The starting design was a nanobody against the energy transducer TonB from Terriglobales. It sat on a largely helical part of the target, touching it with all three CDR loops and part of its framework.

Target sequence: MSFSRFKSWVARAALVAVIAASVTPSALADDRKIKSEVKPAYPELAKKMNVSGAVKVEIVITPAGTVKSAKALGGHPLLIEPSVEAAKKCKFEPGSGETTQVMTFNFKAAQ

Starting nanobody: EVQLVESGGGLVQPGGSLRLSCAASGRTSSIIIWAWFRQAPGQEREFVAGIDFISNPPLYADSVRGRFTNSRDNSKNTLYLQMNSLRAEDTAVYYCAAISVDYSSGSPRPRLNIYWGQGTLVTVSS

Residues are numbered sequentially along each chain, without an antibody numbering scheme. Nothing here was measured: the structures were computed, and so was every effect on binding.

The binder's Ile33 and its framework residues Phe37 and Phe47 gathered around the target's Met49, while Ile99 of CDR3 lay against Leu45. The target's Pro77, Leu78 and Ile80 formed another nonpolar patch, covered by the binder's Ile32, Ile33, Ile54, Pro110 and Leu112. The polar contacts came from the binder's Asp52, at the target's His76, and Arg109, at Glu81 and Glu85. Each mutant was built on and compared with the best design so far, called the template.

The first mutant was A35F, in CDR1, where the binder's alanine only grazed the target's Met49. The replacement was expected to weaken the complex. No reliable pose emerged, so the new contacts could not be read. A plausible inference is that the ring found too little room among the side chains already surrounding Met49.

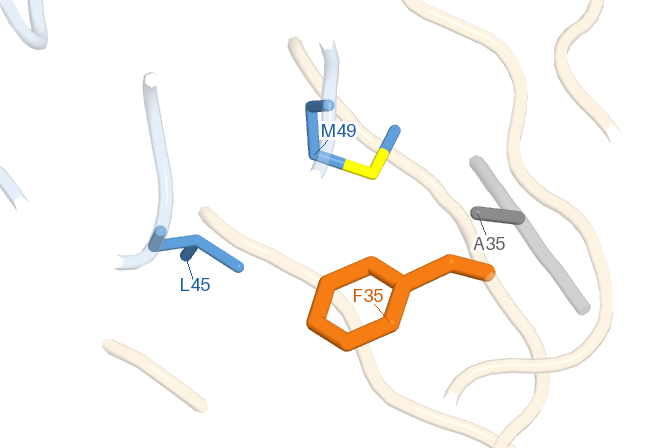
A35F beside the target's Leu45 and Met49, with the old side chain gray, the new one orange and target residues blue, as in all the close-ups. Each close-up shows one of several predicted models, with close polar atoms joined by dashes; the discussion ignores those that don't recur across predictions.

D52E lengthened the CDR2 aspartate that hydrogen-bonded to the target's His76. Relative to the template, it made the nanobody a poorer predicted binder, and again the complex could not be modelled with confidence. Glutamate keeps the charge but adds a methylene, so this site probably depended on the exact reach of the carboxylate.

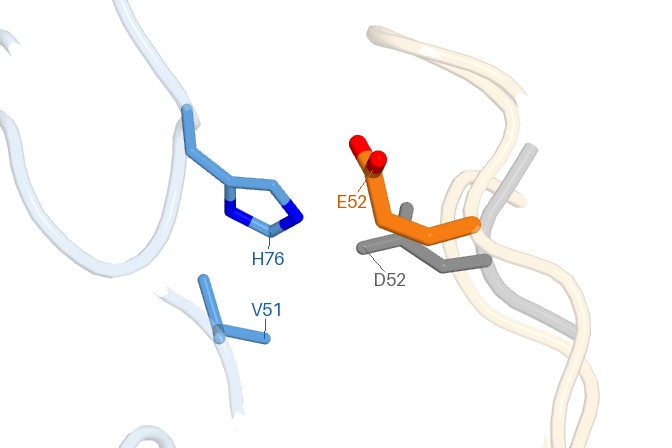
D52E with the target's Val51 and His76.

R109Y replaced the CDR3 arginine that formed salt bridges with the target's Glu81 and Glu85, rested against Glu81 and lay near the like-charged Lys88. For this mutant, predicted association was on par with the template, and arginine stayed. The tyrosine lay against Glu81 and Val84 and hydrogen-bonded to Glu85. Those contacts, along with relief from the repulsion by Lys88, may have offset the lost salt bridges.

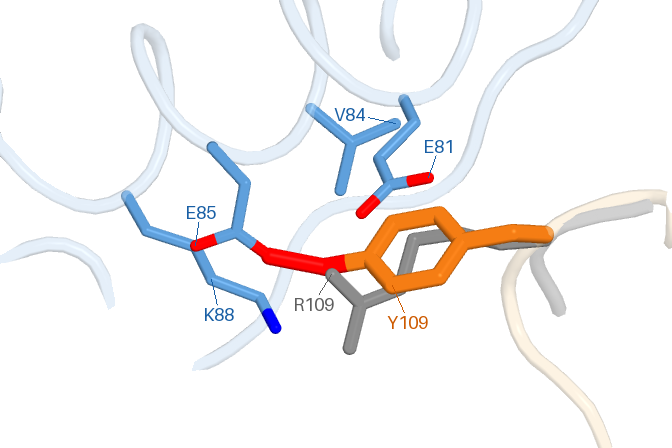
R109Y with the target's Glu81, Val84, Glu85 and Lys88.

S100T added a methyl group to a CDR3 serine that had no lasting contact with TonB. With it, the target was predicted to be held about as tightly as before. The threonine also stayed clear of the target, and although the binder's neighboring Ile99 now reached Met49, that brought no evident benefit. The replacement was not kept.

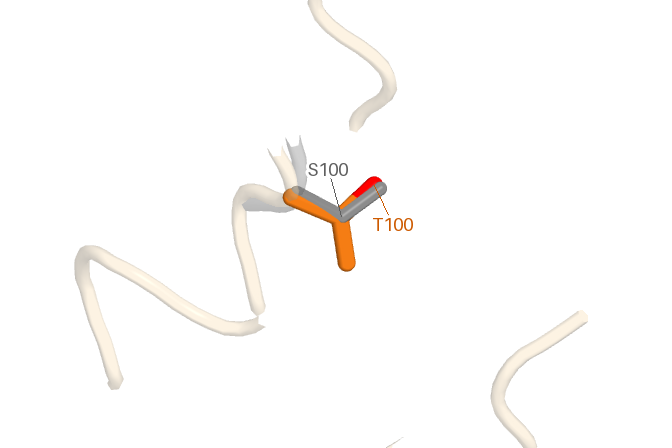
S100T, with no target residue near enough to draw.

L112V shortened the CDR3 leucine that rested on the target's Pro77 and Leu78. It was expected to leave the complex essentially unchanged. Valine kept the contact with Leu78 and lost the one with Pro77, perhaps at little cost because other binder residues also covered that proline. The starting design remained the template.

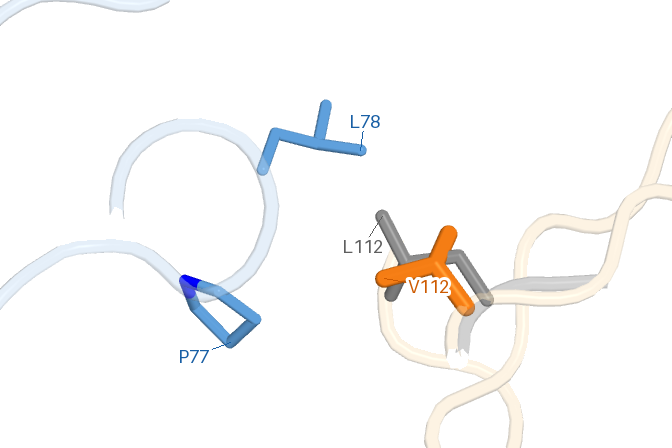
L112V with the target's Pro77 and Leu78.

The next mutant combined I54V+S55N+P108T. In CDR2, Ile54 had lain against the target's His76 and Pro77 and Ser55 had brushed His76, while Pro108 of CDR3 had no steady partner. Together the replacements made a better predicted binder, which became the template. Val54 kept the isoleucine's contacts, Asn55 lightly touched the target's Ser52 and His76, and Thr108 settled against its Lys71. This extension of the interface onto a strand could explain the gain, but the three replacements were not separated, so none can take the credit.

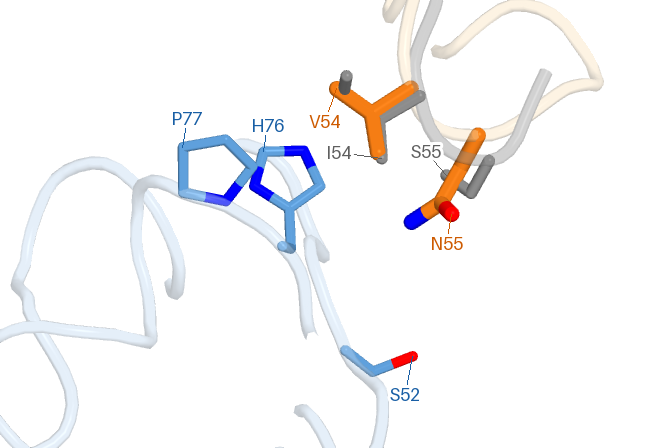
I54V and S55N with the target's Ser52, His76 and Pro77.

L59T+R109F+L112I came next. The binder's Leu59 had skimmed the target's Met49 and Val51, Arg109 had kept its salt bridges and also leaned on Val84, and Leu112 had covered Pro77 and Leu78. Predicted association was disfavored relative to the template, and the mutant was dropped. Thr59 only grazed Asn50, Phe109 spread over Ile80, Glu81 and Val84, and Ile112 kept the leucine's partners. Elsewhere the binder's Val101 gained contact with Pro77, while Phe37 lost Leu45. That slip in the framework's fit may have mattered, as may any of the three replacements.

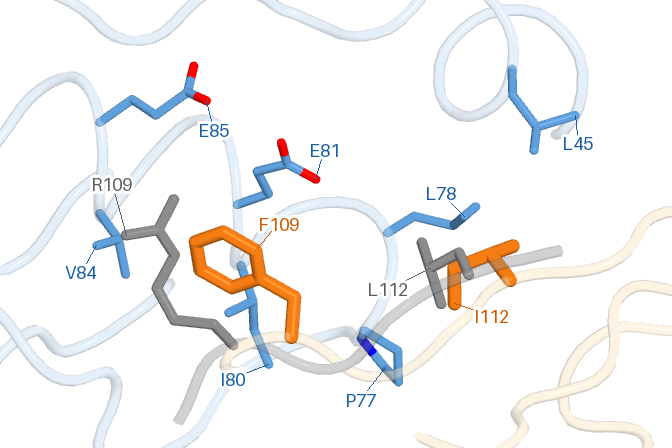
R109F and L112I with the target's Leu45, Pro77, Leu78, Ile80, Glu81, Val84 and Glu85.

P57V exchanged a CDR2 proline that made no persistent contact with TonB. The mutant was predicted to hold the target more tightly, and it became the template. The valine made no steady contact either, so the contacts do not explain the gain. Proline restricts the backbone, and removing it may have let the loop settle differently.

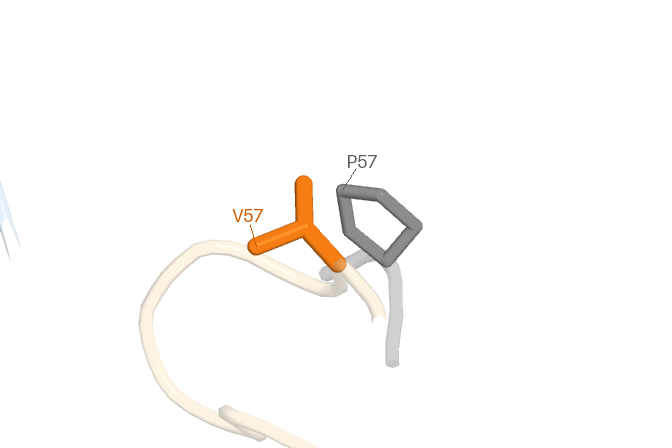
P57V, with no target residue close enough to show.

V101A trimmed a CDR3 valine that just reached the target's Pro77 in this template. It was expected to strengthen the complex and was carried forward. The alanine sat properly against Pro77, and the binder's Thr108 now lay against the target's Ala72 and hydrogen-bonded to its backbone, though Arg109 no longer rested against Glu81. The smaller side chain probably let CDR3 seat itself more closely, with effects several residues along the loop.

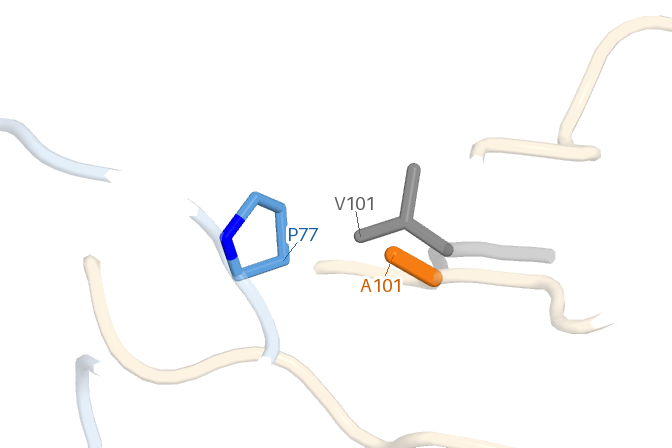
V101A with the target's Pro77.

In S30N+N55E+A101V, the binder's Ser30 had been free of the target, Asn55 had by now formed a hydrogen bond to the backbone of the target's Ser52, and Ala101 had rested on Pro77. The combination made a poorer predicted binder and was set aside. Asn30 found no partner, Glu55 only brushed Ser52 and His76, Val101 still met Pro77, and the binder's Ile99 lost Met49. Glutamate lacks the amide with which asparagine can donate a hydrogen bond, and valine undid the preceding improvement, so either or both could have contributed.

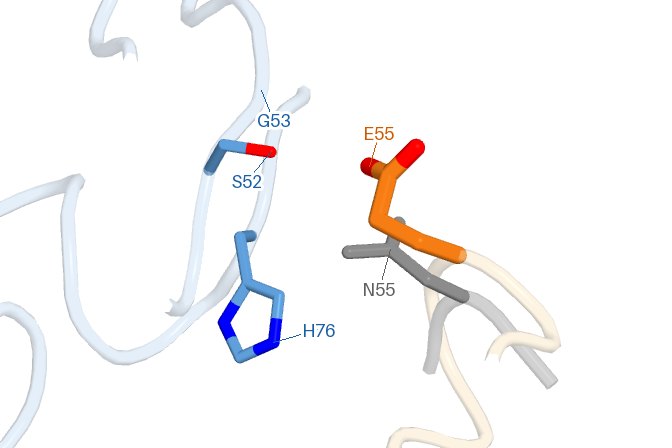
N55E with the target's Ser52, Gly53 and His76.

R109V returned to the binder's arginine, which still paired with the target's Glu81 and Glu85, touched Val84 and lay near Lys88. Predicted association was about level with the template, which was retained. Valine made no salt bridges but lay against Ile80, Glu81 and Val84. Together with the tyrosine result, this suggested that the charge was dispensable. Exposed salt bridges often yield little net energy, and nonpolar contact could apparently substitute here.

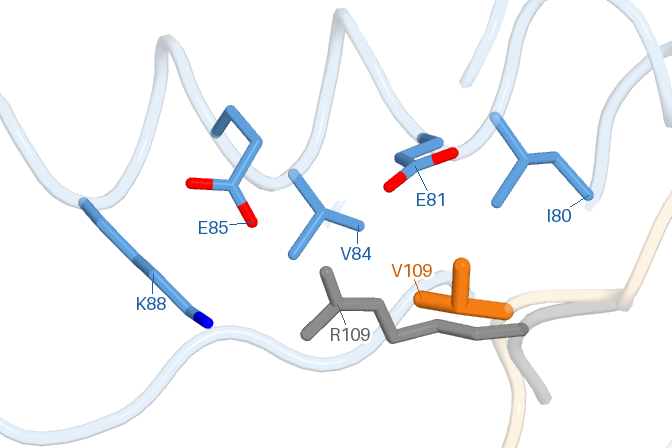
R109V with the target's Ile80, Glu81, Val84, Glu85 and Lys88.

I32L+L59S+Y103R touched all three loops. The binder's Ile32 had rested on the target's Pro77, Leu59 had skimmed Met49, Asn50 and Val51, and Tyr103 had grazed Pro77 and Ile80. With these replacements the target was predicted to be held far more weakly, and the template stood. Leu32 still met Pro77, Ser59 touched Met49 and hydrogen-bonded to its backbone, and Arg103 had no steady partner. The binder's Ile33 gained Leu78, but Ala101 left Pro77, and both Asn55 and Thr108 lost their hydrogen bonds to the target's backbone. Such scattered losses suggested a shift in the whole fit, which could not be pinned on one replacement.

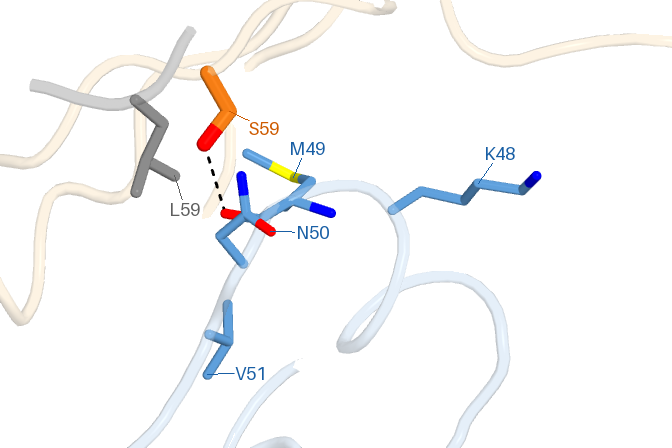
L59S with the target's Lys48, Met49, Asn50 and Val51.

D102R reversed the charge of a CDR3 residue that had no steady contact with TonB. It was expected to leave the complex much as it was, and was not adopted. The arginine did not engage the target either, which probably explains why so drastic a chemical change mattered so little.

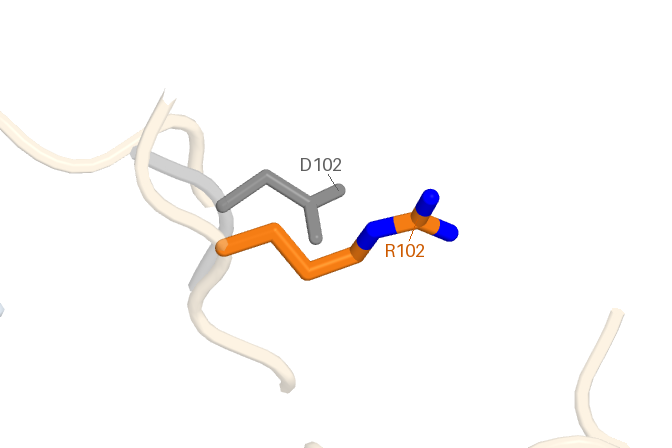
D102R, with no target residue within drawing range.

I32L+I33Y+T108S altered three binder residues in direct contact. Ile32 had lain on the target's Pro77, Ile33 on Met49 and His76, and Thr108 on Lys71 and Ala72, with its hydrogen bond to the Ala72 backbone. The mutant was a far poorer predicted binder and was discarded. It gave no trustworthy pose from which to read contacts. Tyrosine may have been too large for the space between Met49 and His76. However, Leu32 had also been present in the earlier large loss, and Ser108 lacked threonine's methyl group, so the cause remained open.

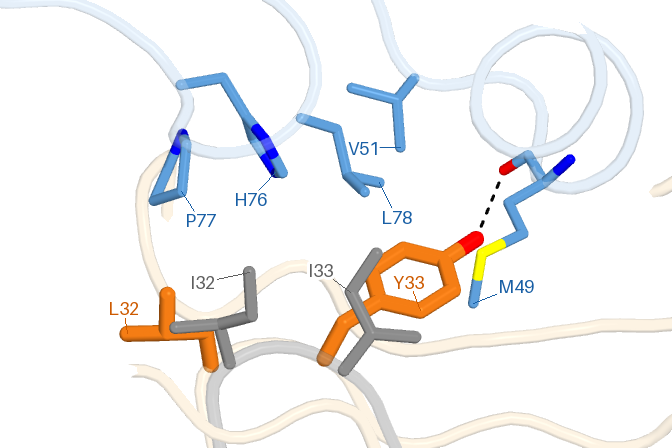
I33Y and I32L with the target's Met49, Val51, His76, Pro77 and Leu78.

V54R put a long, charged side chain in place of the CDR2 valine that lay against the target's His76 and Pro77. Predicted association was strongly disfavored, and valine stayed. The arginine still touched Pro77 and hydrogen-bonded to the backbone of Gly75, but it gave up His76, and the binder's adjacent Asn55 lost its bond to the target's Ser52. The site had accommodated both isoleucine and valine, so it seemed to need a compact nonpolar group, for which a new hydrogen bond was no substitute.

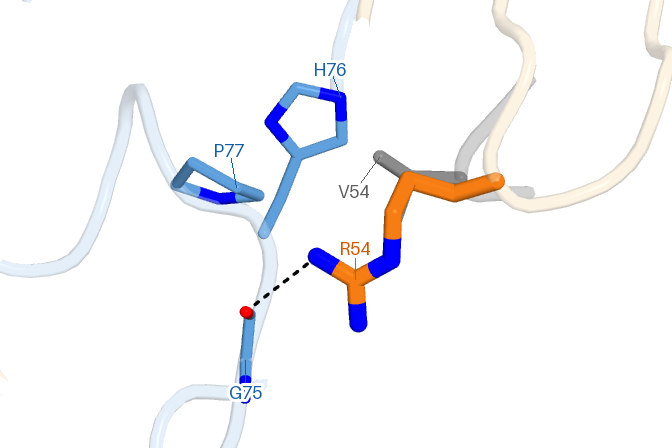
V54R with the target's Gly75, His76 and Pro77.

N113T changed a CDR3 asparagine with no lasting target contact. The target was predicted to be held about equally tightly, and the template was unchanged. Threonine likewise found no partner, consistent with a position that contributed little to the interface.

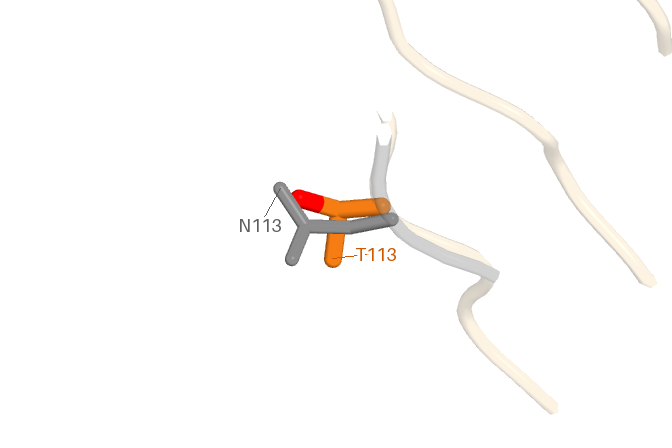
N113T, with no target residue near enough to appear.

The best design overall therefore carried I54V+S55N+P57V+V101A+P108T. It was predicted to bind far better than the starting nanobody, and its interface was modelled with confidence.

Final nanobody: EVQLVESGGGLVQPGGSLRLSCAASGRTSSIIIWAWFRQAPGQEREFVAGIDFVNNVPLYADSVRGRFTNSRDNSKNTLYLQMNSLRAEDTAVYYCAAISADYSSGSTRPRLNIYWGQGTLVTVSS

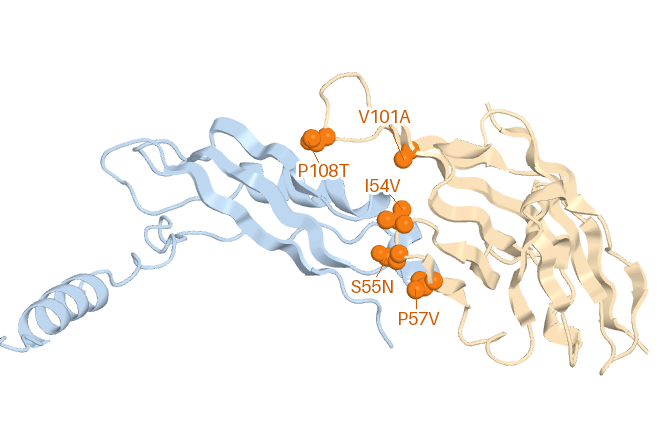
The whole final complex, with the target pale blue, the binder pale orange and side chains that differ from the start as orange spheres.

Taken together, the predictions favored close nonpolar cover of two patches on TonB. The target's Leu45, Lys48 and Met49 were met by the binder's Ile33, Phe37, Phe47 and Ile99. Its His76, Pro77, Leu78 and Ile80 were covered mainly by Ile32, Val54, Ala101, Pro110 and Leu112. Small side chains suited this fit, with alanine preferred at binder positions 35 and 101 and a compact aliphatic residue at 54.

Around those patches, the predictions favored short polar side chains: the binder's Asp52 at the target's His76 and, as features of the best design that were never tested alone, Asn55 and Thr108 at the backbones of the target's Ser52 and Ala72. Valine was preferred to proline at binder position 57. Position 109 accepted arginine, tyrosine or valine, position 112 accepted leucine or valine, and the replacements at 100, 102 and 113 made little difference. The predictions argued against a bulky ring at 35, a longer acid at 52 and a long charged side chain at 54. They also gave reason for caution with Leu32, Tyr33 and small polar residues at 59, though these appeared only in combinations.